# A nanobody against a Marinobacter mobilis DUF4864 protein

The surface covered by this nanobody was a helical face and a short stretch of strand on a DUF4864 domain-containing protein from Marinobacter mobilis. All structures and binding outcomes described here came from computation, and none was measured.

Target sequence: MPLARTLIPLLLVTTLLMPAGSRAEPSVGLVLPDRQAVHTQTSDFMARVASNQVEAAYQQLRPFLGVASEPFDQSAREADAYFQMVTGQVGQPLASVHLHSDGIGEHFYRETWLQKFNTAAIAWTLTFYRPHDDWKLVGVSYSTDLDALYQPQ

Starting nanobody: QVQLQESGGGLVQAGGSLRLSCAAAGRTSGIFFVGWFRQAPGKEREFVGTMDMKDGSTYYADSVKGRFIISRDNAKNTVYLQMNSLKPEDTAVYYCAAAVEGSGGESPRIYWGQGTQVTVSS

Residues are numbered sequentially along each chain, without an antibody numbering scheme. The helical face ran from target R77 to Q89, and the strand from S141 to S143. Each variant was built on, and compared with, the best design up to that point, called the template. All edits were to the binder.

## CDR3 at the target's tyrosines

P108W, in CDR3, was predicted to diminish binding sharply. The proline had rested against target Y82 and Y142, whereas the tryptophan variant could not be placed reliably on the target. A large indole may have overfilled this space, or the loop may have needed proline's rigidity.

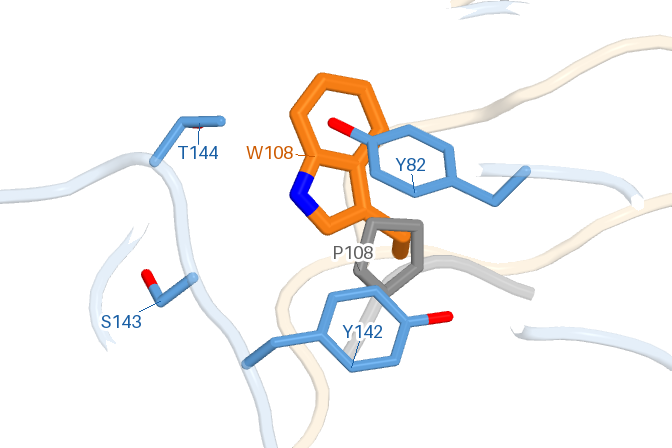
P108W near target Y82, Y142, S143 and T144, with the old side chain gray, the new one orange and the target's residues blue. Here and below, any dashes link polar atoms that lie close in one sampled model; the text counts only contacts that most of the models share.

With P108F, predicted affinity fell steeply. The smaller aromatic ring also left the binding mode uncertain, suggesting that hydrophobicity alone could not replace proline's fit against the target's tyrosines.

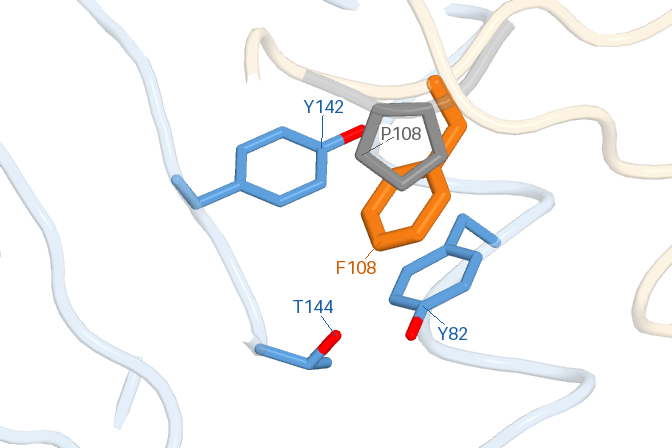
P108F beside target Y82, Y142 and T144.

## CDR1 and CDR2 along the helix

The CDR2 edit T58S was predicted to be neutral. Threonine and serine both only grazed target Q89, so the lost methyl group apparently contributed little.

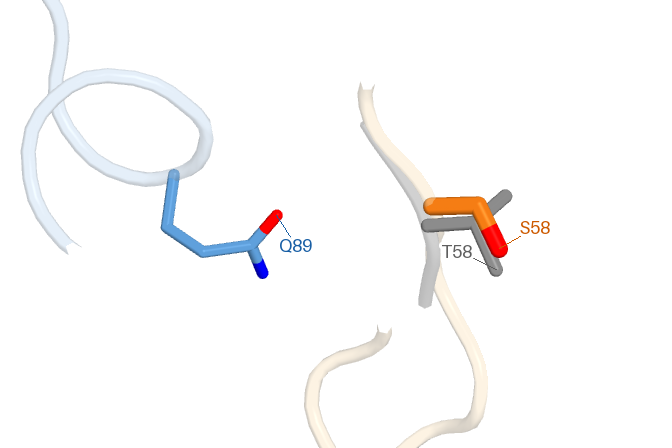
T58S beside target Q89.

F32Y, in CDR1, was predicted to boost binding and entered the template. The phenylalanine had lain against target Y82, but the tyrosine made no consistent target contact in this variant. Although its hydroxyl added hydrogen-bonding capacity, the contacts at this stage did not explain the gain.

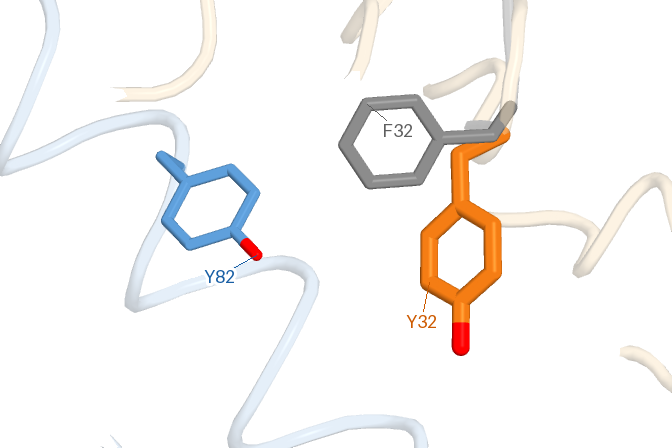
F32Y beside target Y82.

Together, D55S and S57Y in CDR2 were computed to be favorable, and both were carried forward. Position 55 had no lasting target contact before or after. S57 had hydrogen-bonded to target Q89, while Y57 only brushed G88 and Q89 as the binder repositioned. Removing a negative charge or adding a ring might have helped, but the pair did not separate their effects.

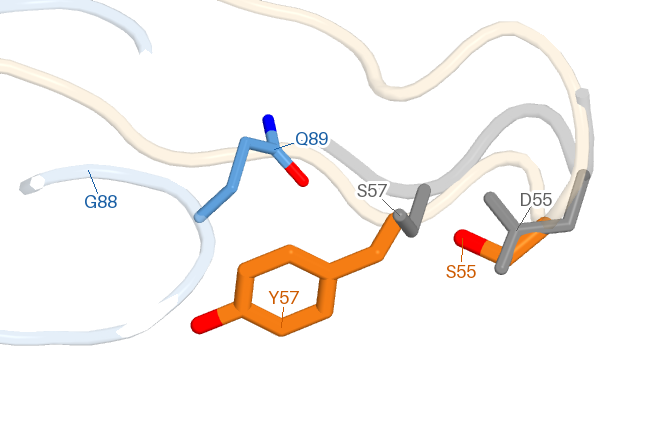
S57Y and D55S, shown with target G88 and Q89.

## CDR3 and CDR2 across the helix and strand

Predicted affinity was far lower with S107A and P108L. S107 had lain against target Y142 and hydrogen-bonded to its backbone, next to the proline's contacts with Y82 and Y142. The variant lacked both the hydroxyl and the proline ring, and no dependable complex emerged. The earlier edits at 108 made the loss of proline a plausible cause.

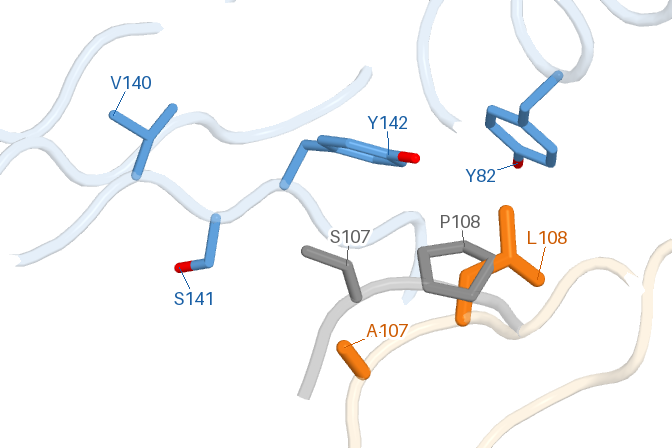
S107A and P108L laid onto the earlier design's pose, with target Y82, V140, S141 and Y142.

Predicted affinity rose with the CDR3 edit I110L, which joined the template. Isoleucine had contacted target E78 and Y82, and leucine reached A81 and M85 as well. The binder settled differently, and its framework W112 gained a hydrogen bond to target E78. Leucine branches one carbon farther from the backbone, which probably suited this largely nonpolar patch of helix.

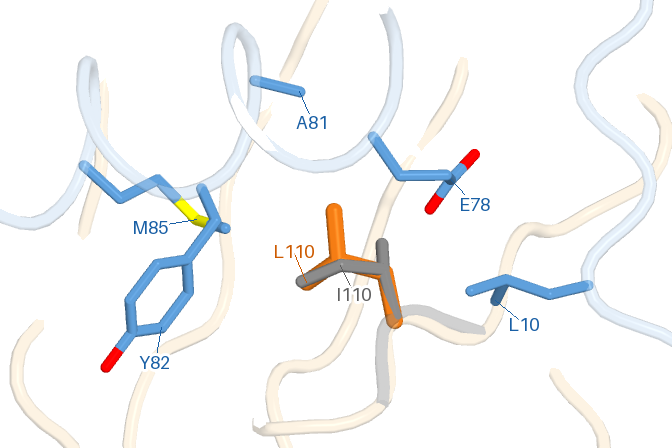
I110L with target L10, E78, A81, Y82 and M85, the old binder laid onto the new pose.

D52Q in CDR2, combined with A99W in CDR3, was predicted to be strongly deleterious. D52 had only skimmed target Q89, while the methyl group of A99 sat against Y82. No reliable arrangement was found for the variant. Crowding by the tryptophan seemed the likelier cause, though neither edit was tested alone.

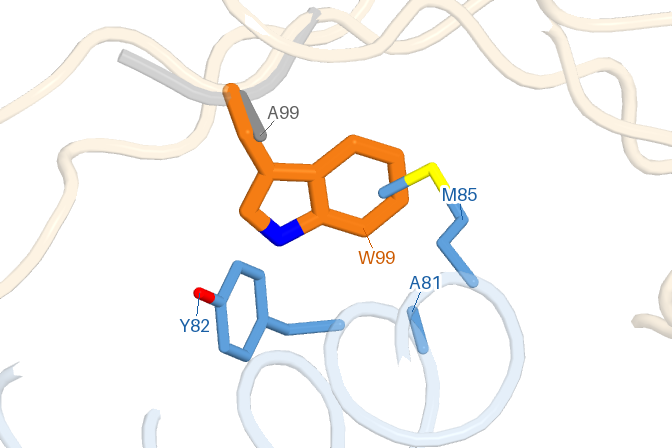
A99W laid onto the earlier design's pose, with target A81, Y82 and M85.

## CDR1 and CDR3 around the helix

F33L in CDR1 and E106G in CDR3 together left predicted affinity about level. F33 had covered target M85, V86 and Q89, of which leucine retained only Q89. E106 had marginal contact with target Y142 and S143, and glycine with S143 alone. The binder moved, and the backbone of its G105 gained a hydrogen bond to target S143, perhaps offsetting the lost hydrophobic contact.

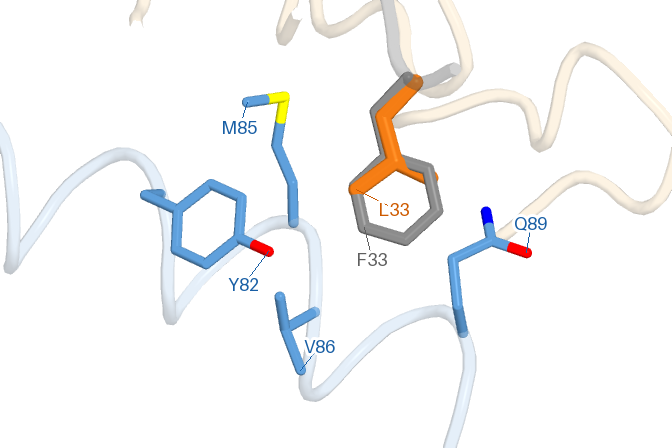
F33L beside target Y82, M85, V86 and Q89.

The CDR3 pair A99F and L110M was computed to be highly unfavorable. A99 had met target Y82, and L110 had spanned E78, A81, Y82 and M85, but the variant had no well-defined position on the target. A ring at 99 may again have been too large, although trading branched leucine for flexible methionine could also have contributed.

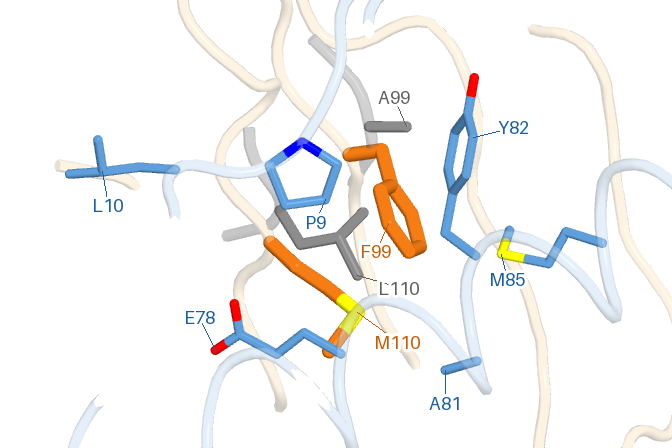
L110M and A99F with target E78, A81, Y82 and M85, plus P9 and L10.

P108Y was predicted to diminish binding greatly. The tyrosine kept proline's contacts with target Y82 and Y142 and added a hydrogen bond to Y142. However, the binder was displaced, so that its S107 no longer lay against target Y142 and its L110 lost M85. The bulkier residue seemed to make its own contacts at its neighbors' expense.

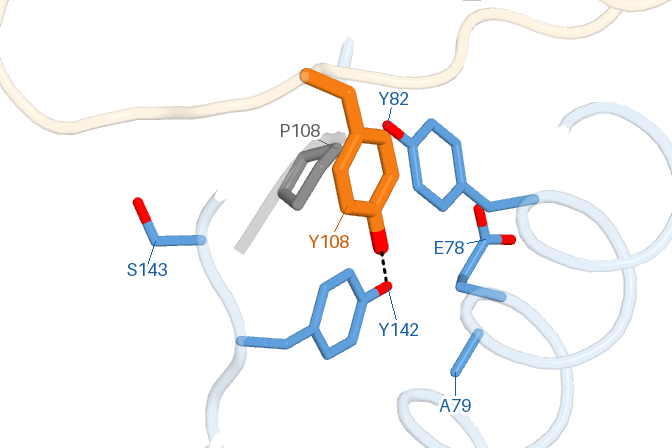
P108Y among target E78, A79, Y82, Y142 and S143.

On its own, E106G was predicted to be neutral. The glutamate's faint contact with target Y142 and S143 shrank to S143 alone, with some movement of the binder. The acidic side chain thus appeared dispensable, and F33L had probably made little net difference in the earlier pair.

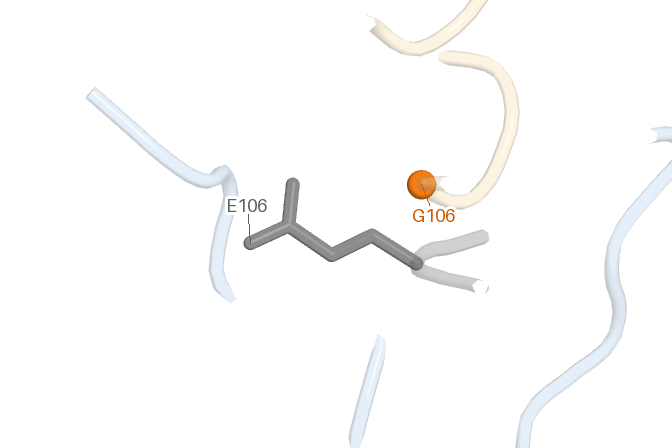
E106G, with no target residue close enough to be drawn.

Predicted affinity fell a long way with G26D and G35M, both in CDR1. G26 had no regular target contact, and G35 lay just within reach of target M85. The variant's binding mode was unresolved. Methionine may have crowded the helix, or aspartate may have disturbed the loop's shape, and the pair could not distinguish these possibilities.

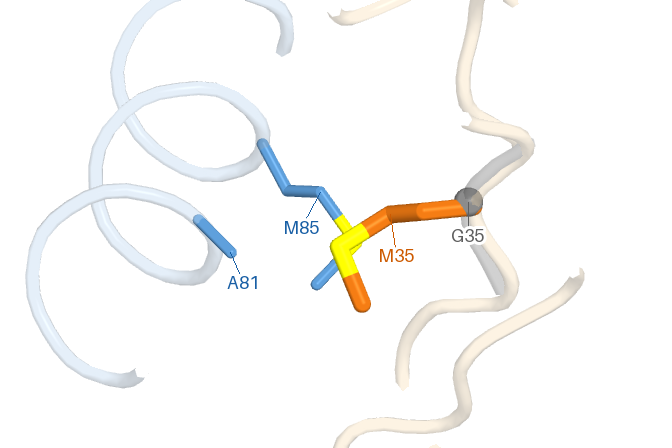
G35M laid onto the earlier design's pose, with target A81 and M85.

## CDR2 at the helix end, CDR3 on the helix and strand

K54G, in CDR2, made no appreciable difference to predicted affinity. The binder's placement changed, but neither lysine nor glycine engaged the target consistently, which suggested that this positive charge was not needed.

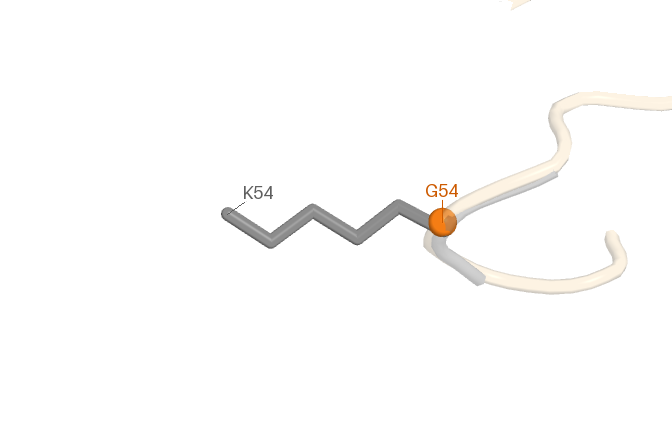
K54G, with no target residue near enough to be shown.

Restoring the original serine with Y57S was predicted to be neutral. In the template, Y57 now leaned on target Q89 and hydrogen-bonded to it through its own backbone. Serine kept that bond, and binder D52 moved against Q89 as the complex adjusted. The ring therefore seemed optional here, hinting that D55S mattered in the earlier pair, although the template had since changed.

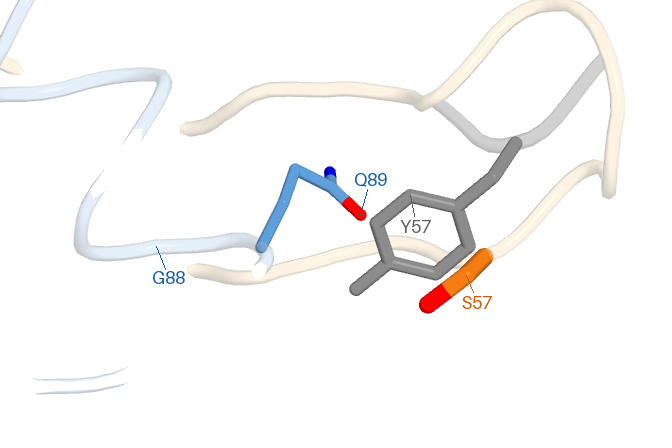
Y57S beside target G88 and Q89.

With L110W, predicted affinity was much lower. Leucine had fitted against target E78, A81, Y82 and M85, whereas tryptophan yielded no trustworthy complex. Given that leucine had also outdone isoleucine, the site appeared sensitive to both size and shape.

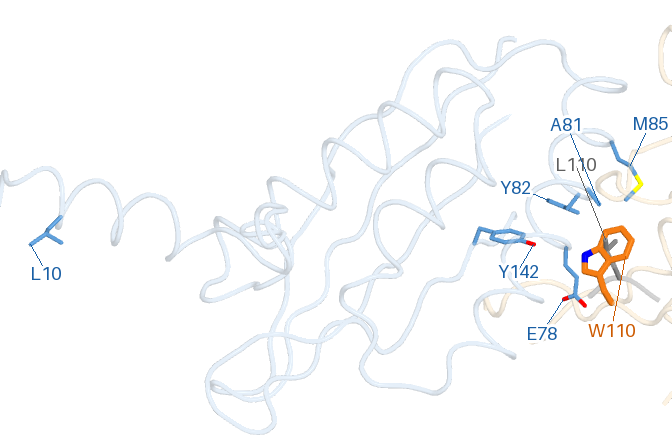
L110W with target L10, E78, A81, Y82, M85 and Y142.

Predicted affinity held steady with S107G. Serine's hydrogen bond to the backbone of target Y142 disappeared, and in the altered complex glycine only brushed Y142 and S143. That bond was apparently expendable, which further implicated P108L in the outcome of the S107A and P108L pair.

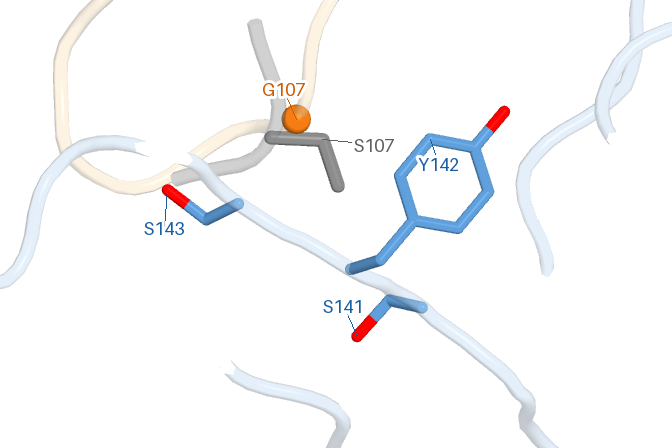
S107G beside target S141, Y142 and S143.

Y57R was computed to be neither favorable nor unfavorable. Arginine kept the backbone hydrogen bond and side-chain contact with target Q89 as the binder shifted. It added hydrogen bonds to the Q89 side chain and the backbone of G88 and Q89. These may only have repaid the cost of ordering and partly desolvating a long, charged side chain.

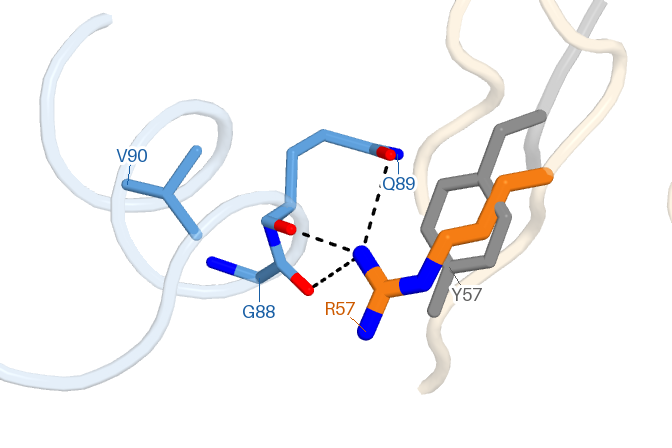
Y57R beside target G88, Q89 and V90.

## The whole interface

The best design overall carried F32Y, D55S, S57Y and I110L, and its predicted affinity was far higher than the starting nanobody's.

Final nanobody: QVQLQESGGGLVQAGGSLRLSCAAAGRTSGIYFVGWFRQAPGKEREFVGTMDMKSGYTYYADSVKGRFIISRDNAKNTVYLQMNSLKPEDTAVYYCAAAVEGSGGESPRLYWGQGTQVTVSS

Its interface was modelled with confidence. Here binder Y32 lay against target Y82 and hydrogen-bonded to it, a possible basis for the predicted benefit of F32Y that had not been visible when the edit was made.

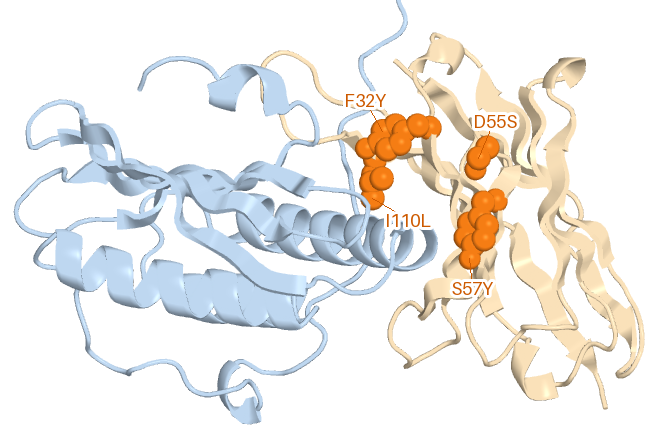
The final complex, with the target pale blue, the binder pale orange and the side chains that differ from the start as orange spheres.

The predictions favored a close, largely hydrophobic fit around target A81, Y82 and M85. Leucine was the preferred residue tried at binder position 110, as was proline at 108, against target Y82 and Y142. Tyrosine was favored over phenylalanine at 32. Framework F37, F47 and W112 covered the helix, and R45 hydrogen-bonded to the backbone of target R77, though none of these was varied. Binder F33, T50 and Y59 completed the contact from target M85 to Q89.

The edges were more permissive. Binder position 57 accepted serine, tyrosine or arginine, each making a backbone hydrogen bond to target Q89. Positions 54, 106 and 107 tolerated glycine, and 58 tolerated serine.

The predictions argued against replacing binder P108 or putting tryptophan at 110. Keeping A99 and G35 small also looked safer, although that evidence came only from paired edits. Extra hydrogen bonds at 57 or 108 brought no predicted gain, so the choice these models favored was to preserve the snug fit over the helix.